Side-chain swaps in a minibinder for acylphosphatase

The target is an acylphosphatase from Euacanthomorphacea, possibly one domain of it: MNLSVVLFCLLNVVMSGNKLTSVDFEIFGNVQGVCFRMYTEDHGRSLGLSGWVKNTRQGTVIGQIQGPQEKVNEMKNWLKNVGSPSSRIDRAVFSNERDLSNMEIHGFSTRY

The starting binder has 63 residues: MSIKEKIDLWRDTNLAVDDLQHRIMKEAKKNGDKKLAKLADKIFKKIFAVLKKIKKELEKEAQ

In silico complex, binder last:
Amino acid sequence: MNLSVVLFCLLNVVMSGNKLTSVDFEIFGNVQGVCFRMYTEDHGRSLGLSGWVKNTRQGTVIGQIQGPQEKVNEMKNWLKNVGSPSSRIDRAVFSNERDLSNMEIHGFSTRY
Amino acid sequence: MSIKEKIDLWRDTNLAVDDLQHRIMKEAKKNGDKKLAKLADKIFKKIFAVLKKIKKELEKEAQ
């Protein structure tokens, strides 16, 4: 394998990790009363993501996450399969997934 | 009160208690106050257990 092929593969890995994306989410289950919003904020921030998270009157948790696509995908997995320690996640719905030229949201906040 | 009004009150109450839990737990984490975090966890688990029982009774009344 020559150096040109190695550099091409490395460039493709680097370029795929630079794409910024936005996705909305709604999480169903036992997800209120279990600090879900606090853990979502903390995990999102640890991944370098921006966004917001809120409870609904219907008993779900909704929000939006933005950042590098790889980190957004990691966060989607956490929202679907992990959540806060006491939560039970029955279903995660992701929508409005789109590419960003620039970040639209700065920081990660809880909404009331 | 109508059943609809009782359910609406339950939803508003549940959200308000969740907001209180969030604020207390976030402050406890910010200050490294493990005693407050442990106490709040214990208390809020009891409060949410009561709220779940009330929800179940309202669901029975609605059916």

The site on the target combines loops (Gln32 to Cys35, Arg57, Tyr112), a helix (Arg37, Met38, Glu41, Asp42) and strands (Asn30, Asn55, Thr56, Thr110). The binder meets it mainly with its first helix, while the second contributes Phe48. All structures and binding effects described here come from prediction, not experiment. Each candidate is built from and compared with the incumbent, the best design so far, and swaps always refer to the binder.

Candidate 1. D19N replaces an aspartate that forms a salt bridge with target Arg37 and packs against target Tyr112, while F48Y alters a ring resting on target Gly33. The pair is predicted to bind far worse, and the starting design stays. No reliable pose emerges. Losing the charge opposite Arg37 is a plausible cause, but the two swaps cannot be separated here.

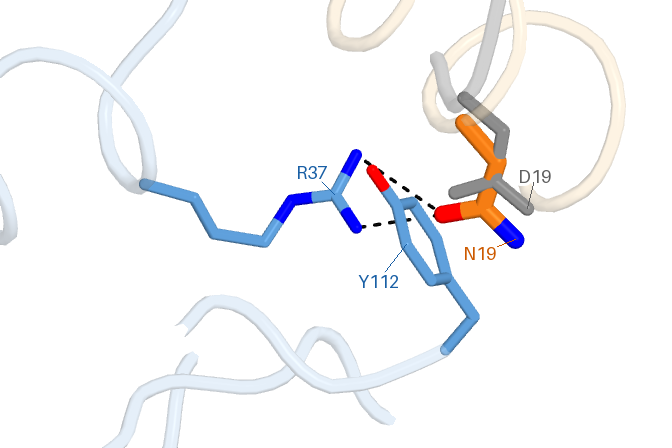
D19N beside target Arg37 and Tyr112, with the old side chain gray, the new one orange and target residues blue. Each close-up shows one of several predicted models, with close polar atoms joined by dashes; the discussion ignores those that don't recur across predictions.

Candidate 2. R23K exchanges one positive side chain for another where the binder leans on target Tyr112. The result is superior by the score and becomes the incumbent. Lysine keeps the same contact. Its smaller tip may fit more easily beside the ring, though the contacts show no clear reason for the gain.

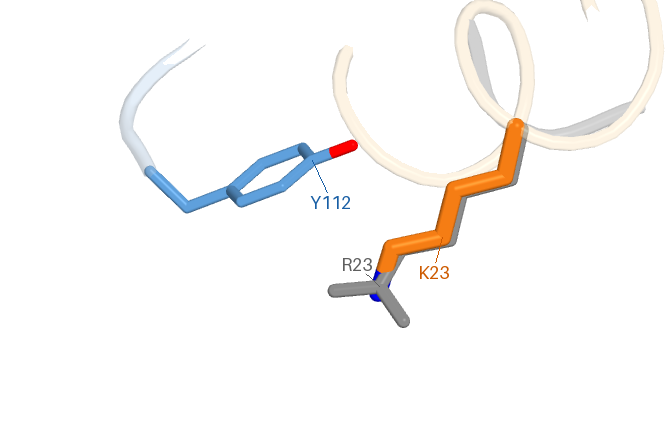
R23K beside target Tyr112.

Candidate 3. Q21A, K23E and F48H change residues that lie against target Cys35, Tyr112 and Gly33, respectively. Together they are expected to hurt and are dropped. Binder Ala21 has no lasting contact, His48 still covers Gly33, and Glu23 adds a hydrogen bond to Tyr112 while keeping its packing. That bond may be too little to offset lost packing on Cys35 or a more polar ring over Gly33.

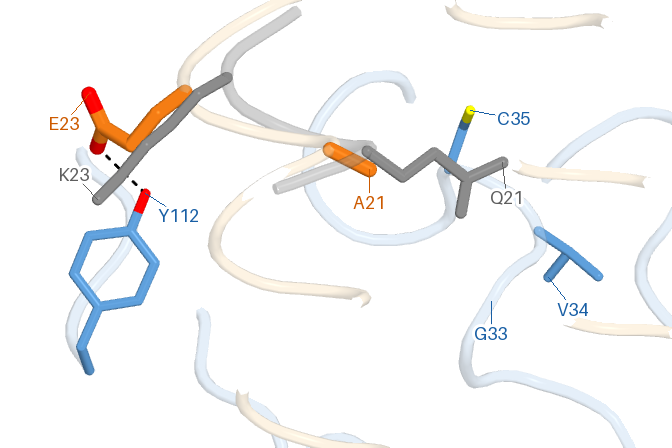
K23E and Q21A with target Gly33, Val34, Cys35 and Tyr112.

Candidate 4. R11Q replaces an arginine that only grazes target Arg57. Predicted binding is better, and the swap is carried forward. Binder Gln11 now hydrogen-bonds to Arg57. The likely benefit is twofold: a positive charge leaves the neighborhood of another, and a neutral amide offers the target arginine a partner.

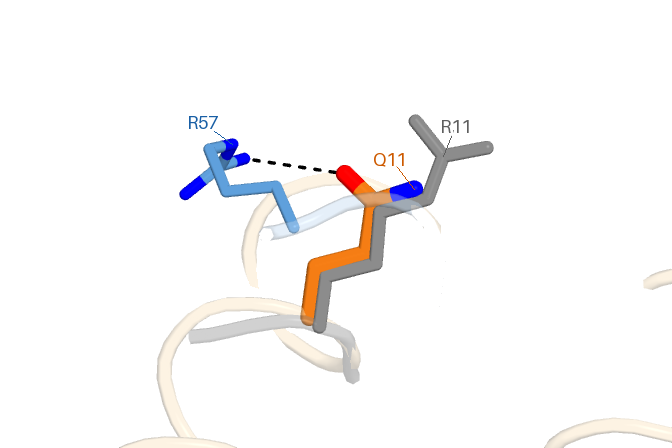
R11Q beside target Arg57.

Candidate 5. I24T in the first helix and A40G in the second change residues with no steady hold on the target. This candidate is superior by the score, so both swaps enter the incumbent. Neither new residue makes a stable contact, and binder His22 loses a hydrogen bond to target Tyr112. The contacts do not explain the improvement.

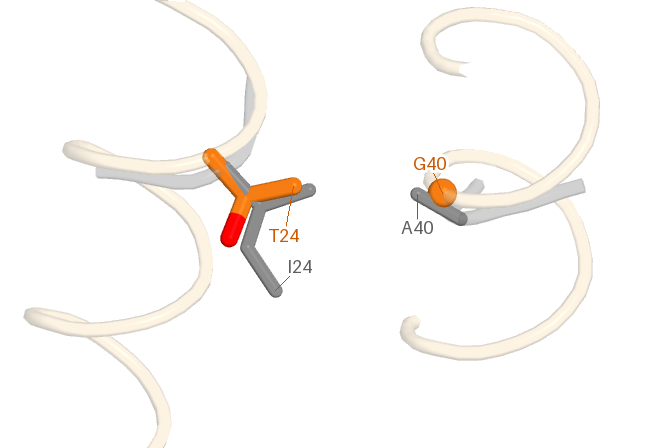
I24T and A40G, with no target residue near enough to draw.

Candidate 6. D12N alters a salt-bridge partner of target Arg57, L15M a leucine lying on target Asn55 and Arg57, and F48M the ring over target Gly33. The combination is far inferior by the score. Binder Asn12 holds Arg57 by only a hydrogen bond, while both methionines keep packing. Binder Gln11 trades its hydrogen bond to Arg57 for others, and Gln21 loses the hydrogen bond and packing it has by now with Gly33. The missing charge may matter, but no swap is isolated.

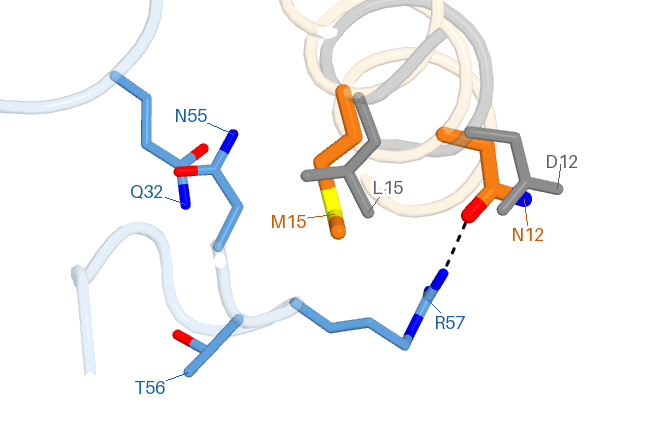
L15M and D12N with target Gln32, Asn55, Thr56 and Arg57.

Candidate 7. D19H, alone, replaces the aspartate that pairs with target Arg37 and touches target Tyr112. It is expected to hurt badly. Histidine keeps the packing but loses the salt bridge. Nearby, binder Asp18 loses its backbone hydrogen bond to Arg37, His22 its bond to target Thr110, and Lys23 its contact with Tyr112. The aspartate seems to help seat this whole stretch of helix.

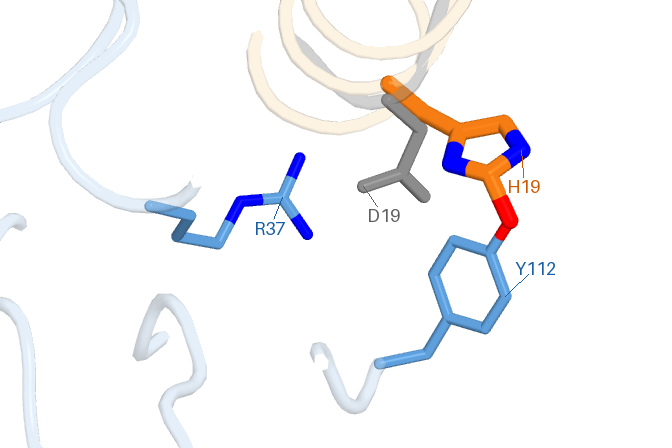
D19H beside target Arg37 and Tyr112.

Candidate 8. E57A trims a second-helix glutamate that has no lasting target contact. The score is essentially unchanged, and the incumbent stays. Alanine makes no steady contact either, as expected for a position outside the interface.

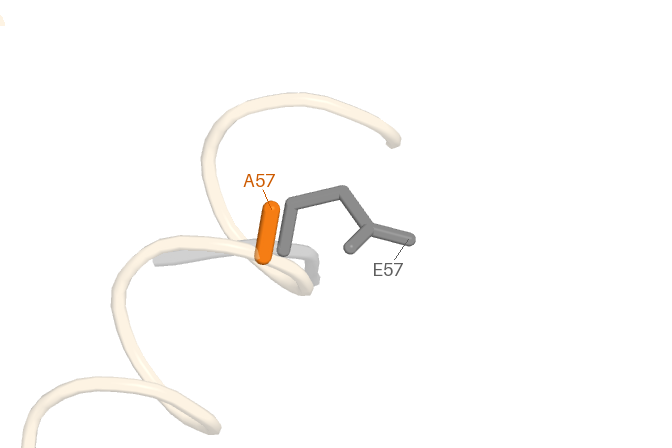
E57A, with no target residue within drawing range.

Candidate 9. L15Q changes the leucine on target Asn55 and Arg57. Q21H replaces a glutamine that bonds to the backbone of target Gly33 and packs there and on Cys35. K26E reverses a charge paired with target Glu41, though also near target Arg45. Predicted binding is much worse, with no dependable pose. An acid facing Glu41 could be repelled, but the other swaps may contribute as much.

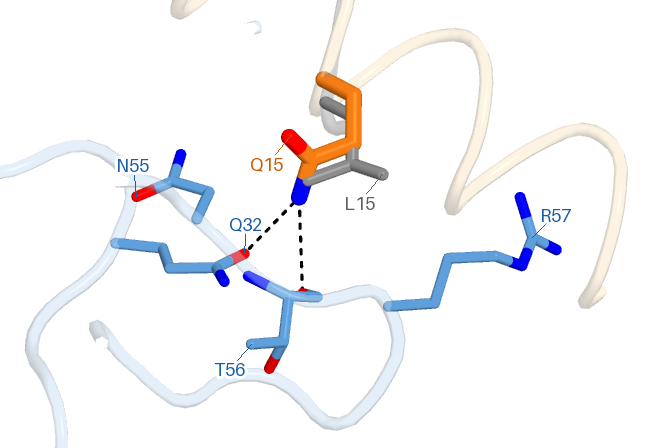
L15Q with target Gln32, Asn55, Thr56 and Arg57.

Candidate 10. L15Y puts a large ring where leucine meets target Asn55 and Arg57, and K23E reverses the charge beside target Tyr112. By the score, the pair is far inferior. Binder Tyr15 keeps packing and hydrogen-bonds to the backbone of target Thr56 and Arg57, while Glu23 trades packing on Tyr112 for a hydrogen bond. However, binder Asp8 loses its salt bridge to Arg57. Perhaps the ring disturbs that arginine; new hydrogen bonds need not mean a better interface.

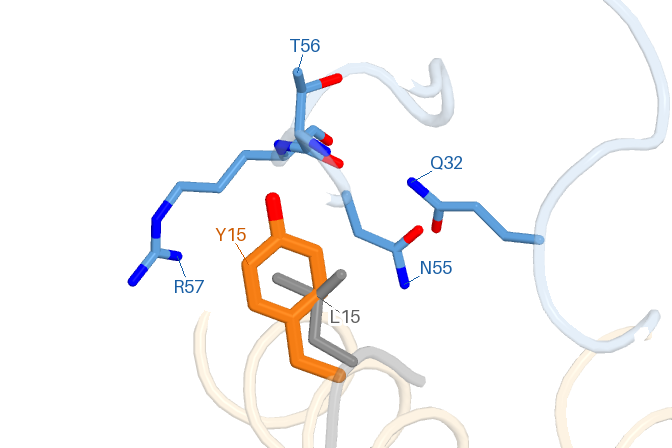
L15Y with target Gln32, Asn55, Thr56 and Arg57.

Candidate 11. D19E lengthens the acid facing target Arg37, K29I replaces the salt-bridge partner of target Asp42, and K52I changes a lysine that brushes target Asn30. The trio is expected to hurt greatly and yields no trustworthy pose. Keeping a negative charge at 19 does not protect this candidate, although the missing charge at 29 confounds any conclusion about length.

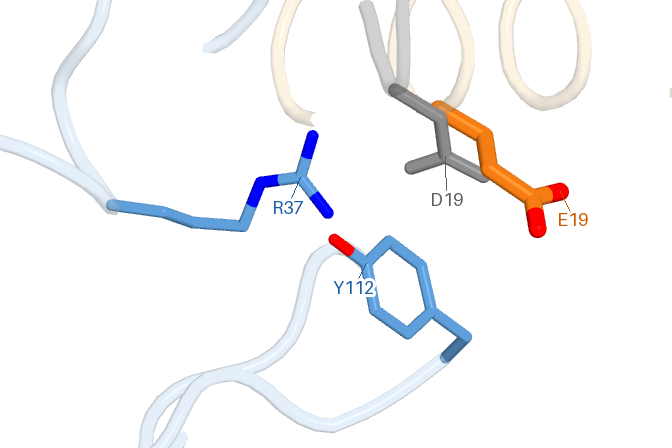
D19E beside target Arg37 and Tyr112.

Candidate 12. H22T shrinks a histidine that packs against target Arg37, Met38, Thr110 and Tyr112 and hydrogen-bonds to Thr110. V17A and K35E accompany it at positions without steady contacts. The design is predicted to bind better, and all three swaps are kept. Binder Thr22 hydrogen-bonds to Arg37 and still touches Tyr112. Binder Lys26 now packs on Met38 and no longer sits near the like charge of target Arg45, while Asp18 loses its backbone bond to Arg37. A smaller residue at 22 may let its neighbors settle, though the credit belongs to the set.

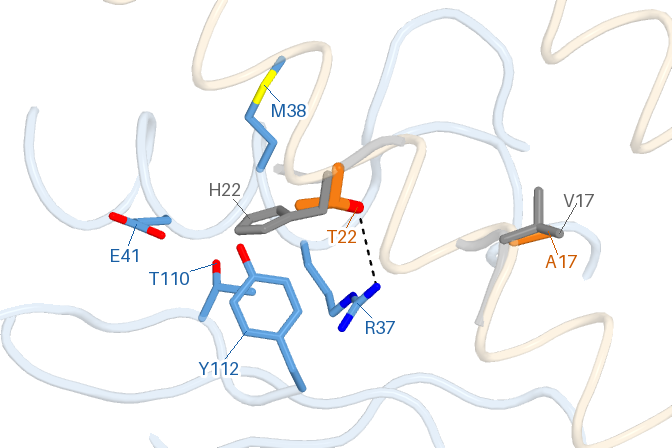
H22T and V17A with target Arg37, Met38, Glu41, Thr110 and Tyr112.

Candidate 13. D8N and K29E alter the salt-bridge partners of target Arg57 and Asp42, respectively, and F48V shrinks the cover over target Gly33. This set is far inferior by the score. The pose is too uncertain to read, but removing favorable charge pairs at both ends of the interface could account for the loss.

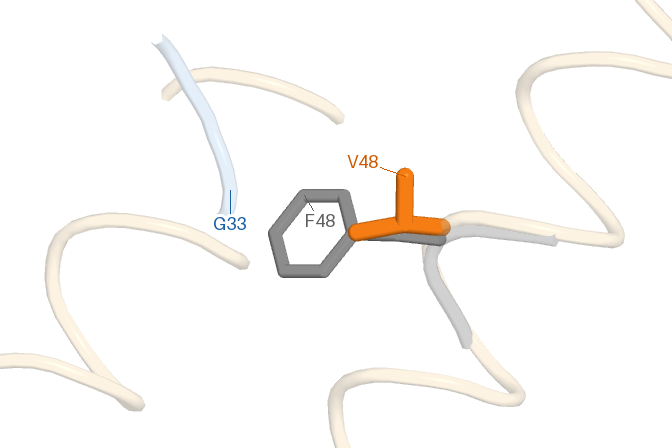
F48V near target Gly33, with the variant overlaid on the earlier design's pose.

Candidate 14. L15N and F48N put small amides in place of the hydrophobic residues on target Asn55 and Arg57 and on target Gly33. K52L changes the lysine skimming target Asn30. Much worse binding is predicted. Binder Asn15 hardly reaches the target and Leu52 has no steady contact, although Asn48 packs on Gly33 and bonds to its backbone. Binder Asp18 gains contacts, but Gln11 and Gln21 lose their hydrogen bonds to Arg57 and Gly33. Reduced hydrophobic packing is a reasonable suspect.

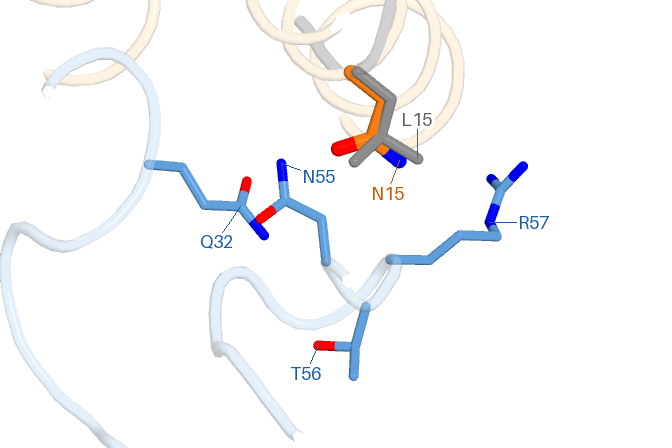
L15N with target Gln32, Asn55, Thr56 and Arg57.

Candidate 15. D12W substitutes tryptophan for an aspartate salt-bridged to target Arg57. This single swap is expected to hurt severely, and no convincing pose is found. Bulk may contribute, but the earlier D12N candidate also fared badly, making lost charge the simplest shared explanation.

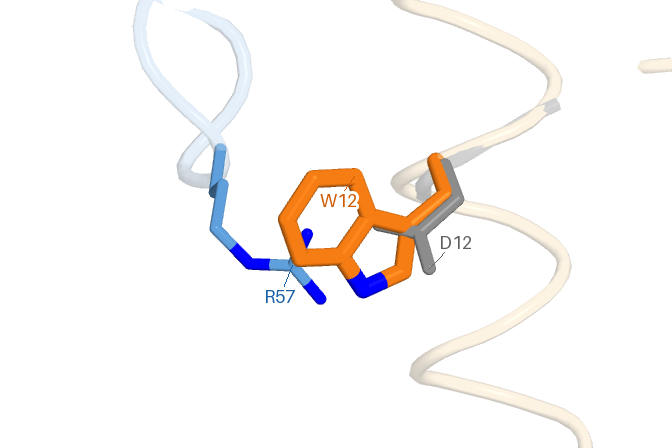
D12W near target Arg57, with the variant overlaid on the earlier design's pose.

Candidate 16. F48Y, now alone, adds a hydroxyl to the ring on target Gly33. It is inferior by the score. Tyrosine still packs there, and binder Asp18 regains its backbone bond to target Arg37, so the contacts leave the loss unexplained. The site may prefer a wholly nonpolar ring. The drop is smaller than in candidate 1, which points to D19N as a contributor there, although the incumbent has since changed.

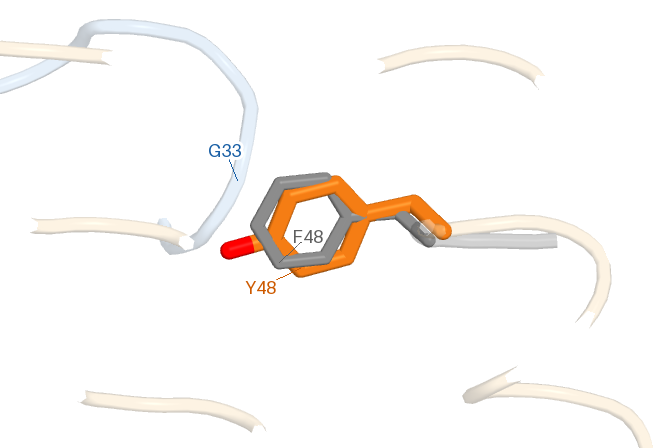
F48Y beside target Gly33.

Candidate 17. D19T places a small, neutral side chain where aspartate meets target Arg37 and Tyr112. The design is predicted to bind far worse and has no reliable pose. Asparagine, histidine and threonine all lack the charge, while glutamate, tried only with other swaps, has a longer reach. A short acid placed precisely against Arg37 fits all these results.

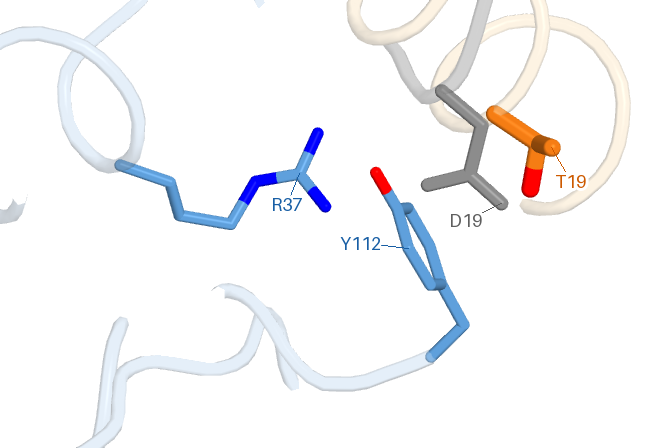
D19T beside target Arg37 and Tyr112.

Candidate 18. K23W offers an aromatic ring in place of the lysine lying along target Tyr112. The swap is expected to hurt. Tryptophan only grazes the tyrosine, and gains elsewhere (binder Leu15 on target Thr56, binder Asp18's backbone on target Arg37) do not compensate. Since lysine also outperforms arginine, a slender, flexible chain may suit this spot.

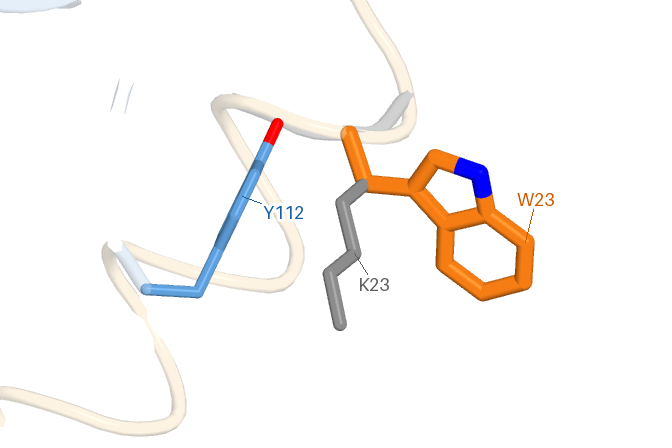
K23W beside target Tyr112.

Candidate 19. D12Q neutralizes a salt-bridge partner of target Arg57, and T22W enlarges the threonine that bonds to target Arg37 and touches Tyr112. The pair is far inferior by the score, without a credible pose. Lost charge at 12 fits the earlier results, and crowding at 22 may add to it.

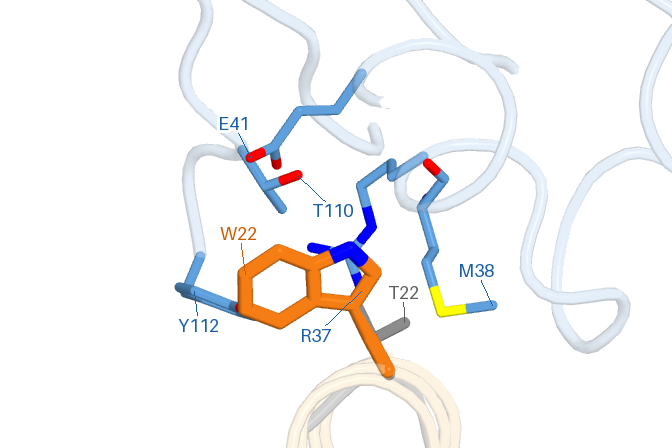
T22W with target Arg37, Met38, Glu41, Thr110 and Tyr112, the variant overlaid on the earlier design's pose.

The best design is candidate 12, which carries R11Q, V17A, H22T, R23K, I24T, K35E and A40G. It is predicted to bind far better than the start, with a confidently modelled interface.

Its sequence is: MSIKEKIDLWQDTNLAADDLQTKTMKEAKKNGDKELAKLGDKIFKKIFAVLKKIKKELEKEAQ

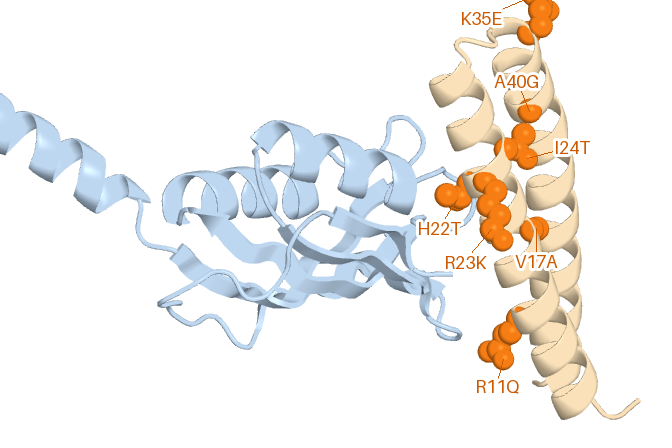
The final complex, with the target pale blue, the binder pale orange and side chains that differ from the start as orange spheres.

The predictions favor a binder that meets the target's Arg37 and Arg57 with acids. Binder Asp19 at Arg37 and Asp12 at Arg57 have the clearest support, since single swaps at either bring large losses. Binder Asp8 also pairs with Arg57, where neutral Gln11 is preferred to arginine. Binder Asp18 pairs with Arg37 and bonds to target Gly33 and Asn55, Asn14 bonds to target Gln32, and Met25 packs on target Cys35 and Met38, but these three positions were never varied.

For packing, the predictions favor binder Phe48 over target Gly33 and Lys23 along target Tyr112. Evidence from combined swaps also supports binder Leu15 on target Asn55 and Arg57, Gln21 at target Gly33 and Cys35, a small polar Thr22 beside target Arg37, and Lys26 and Lys29 opposite target Glu41 and Asp42. They argue against removing or reversing the paired charges, placing bulky rings at 12, 15 or 23, and accepting a new hydrogen bond at the cost of existing packing or a salt bridge.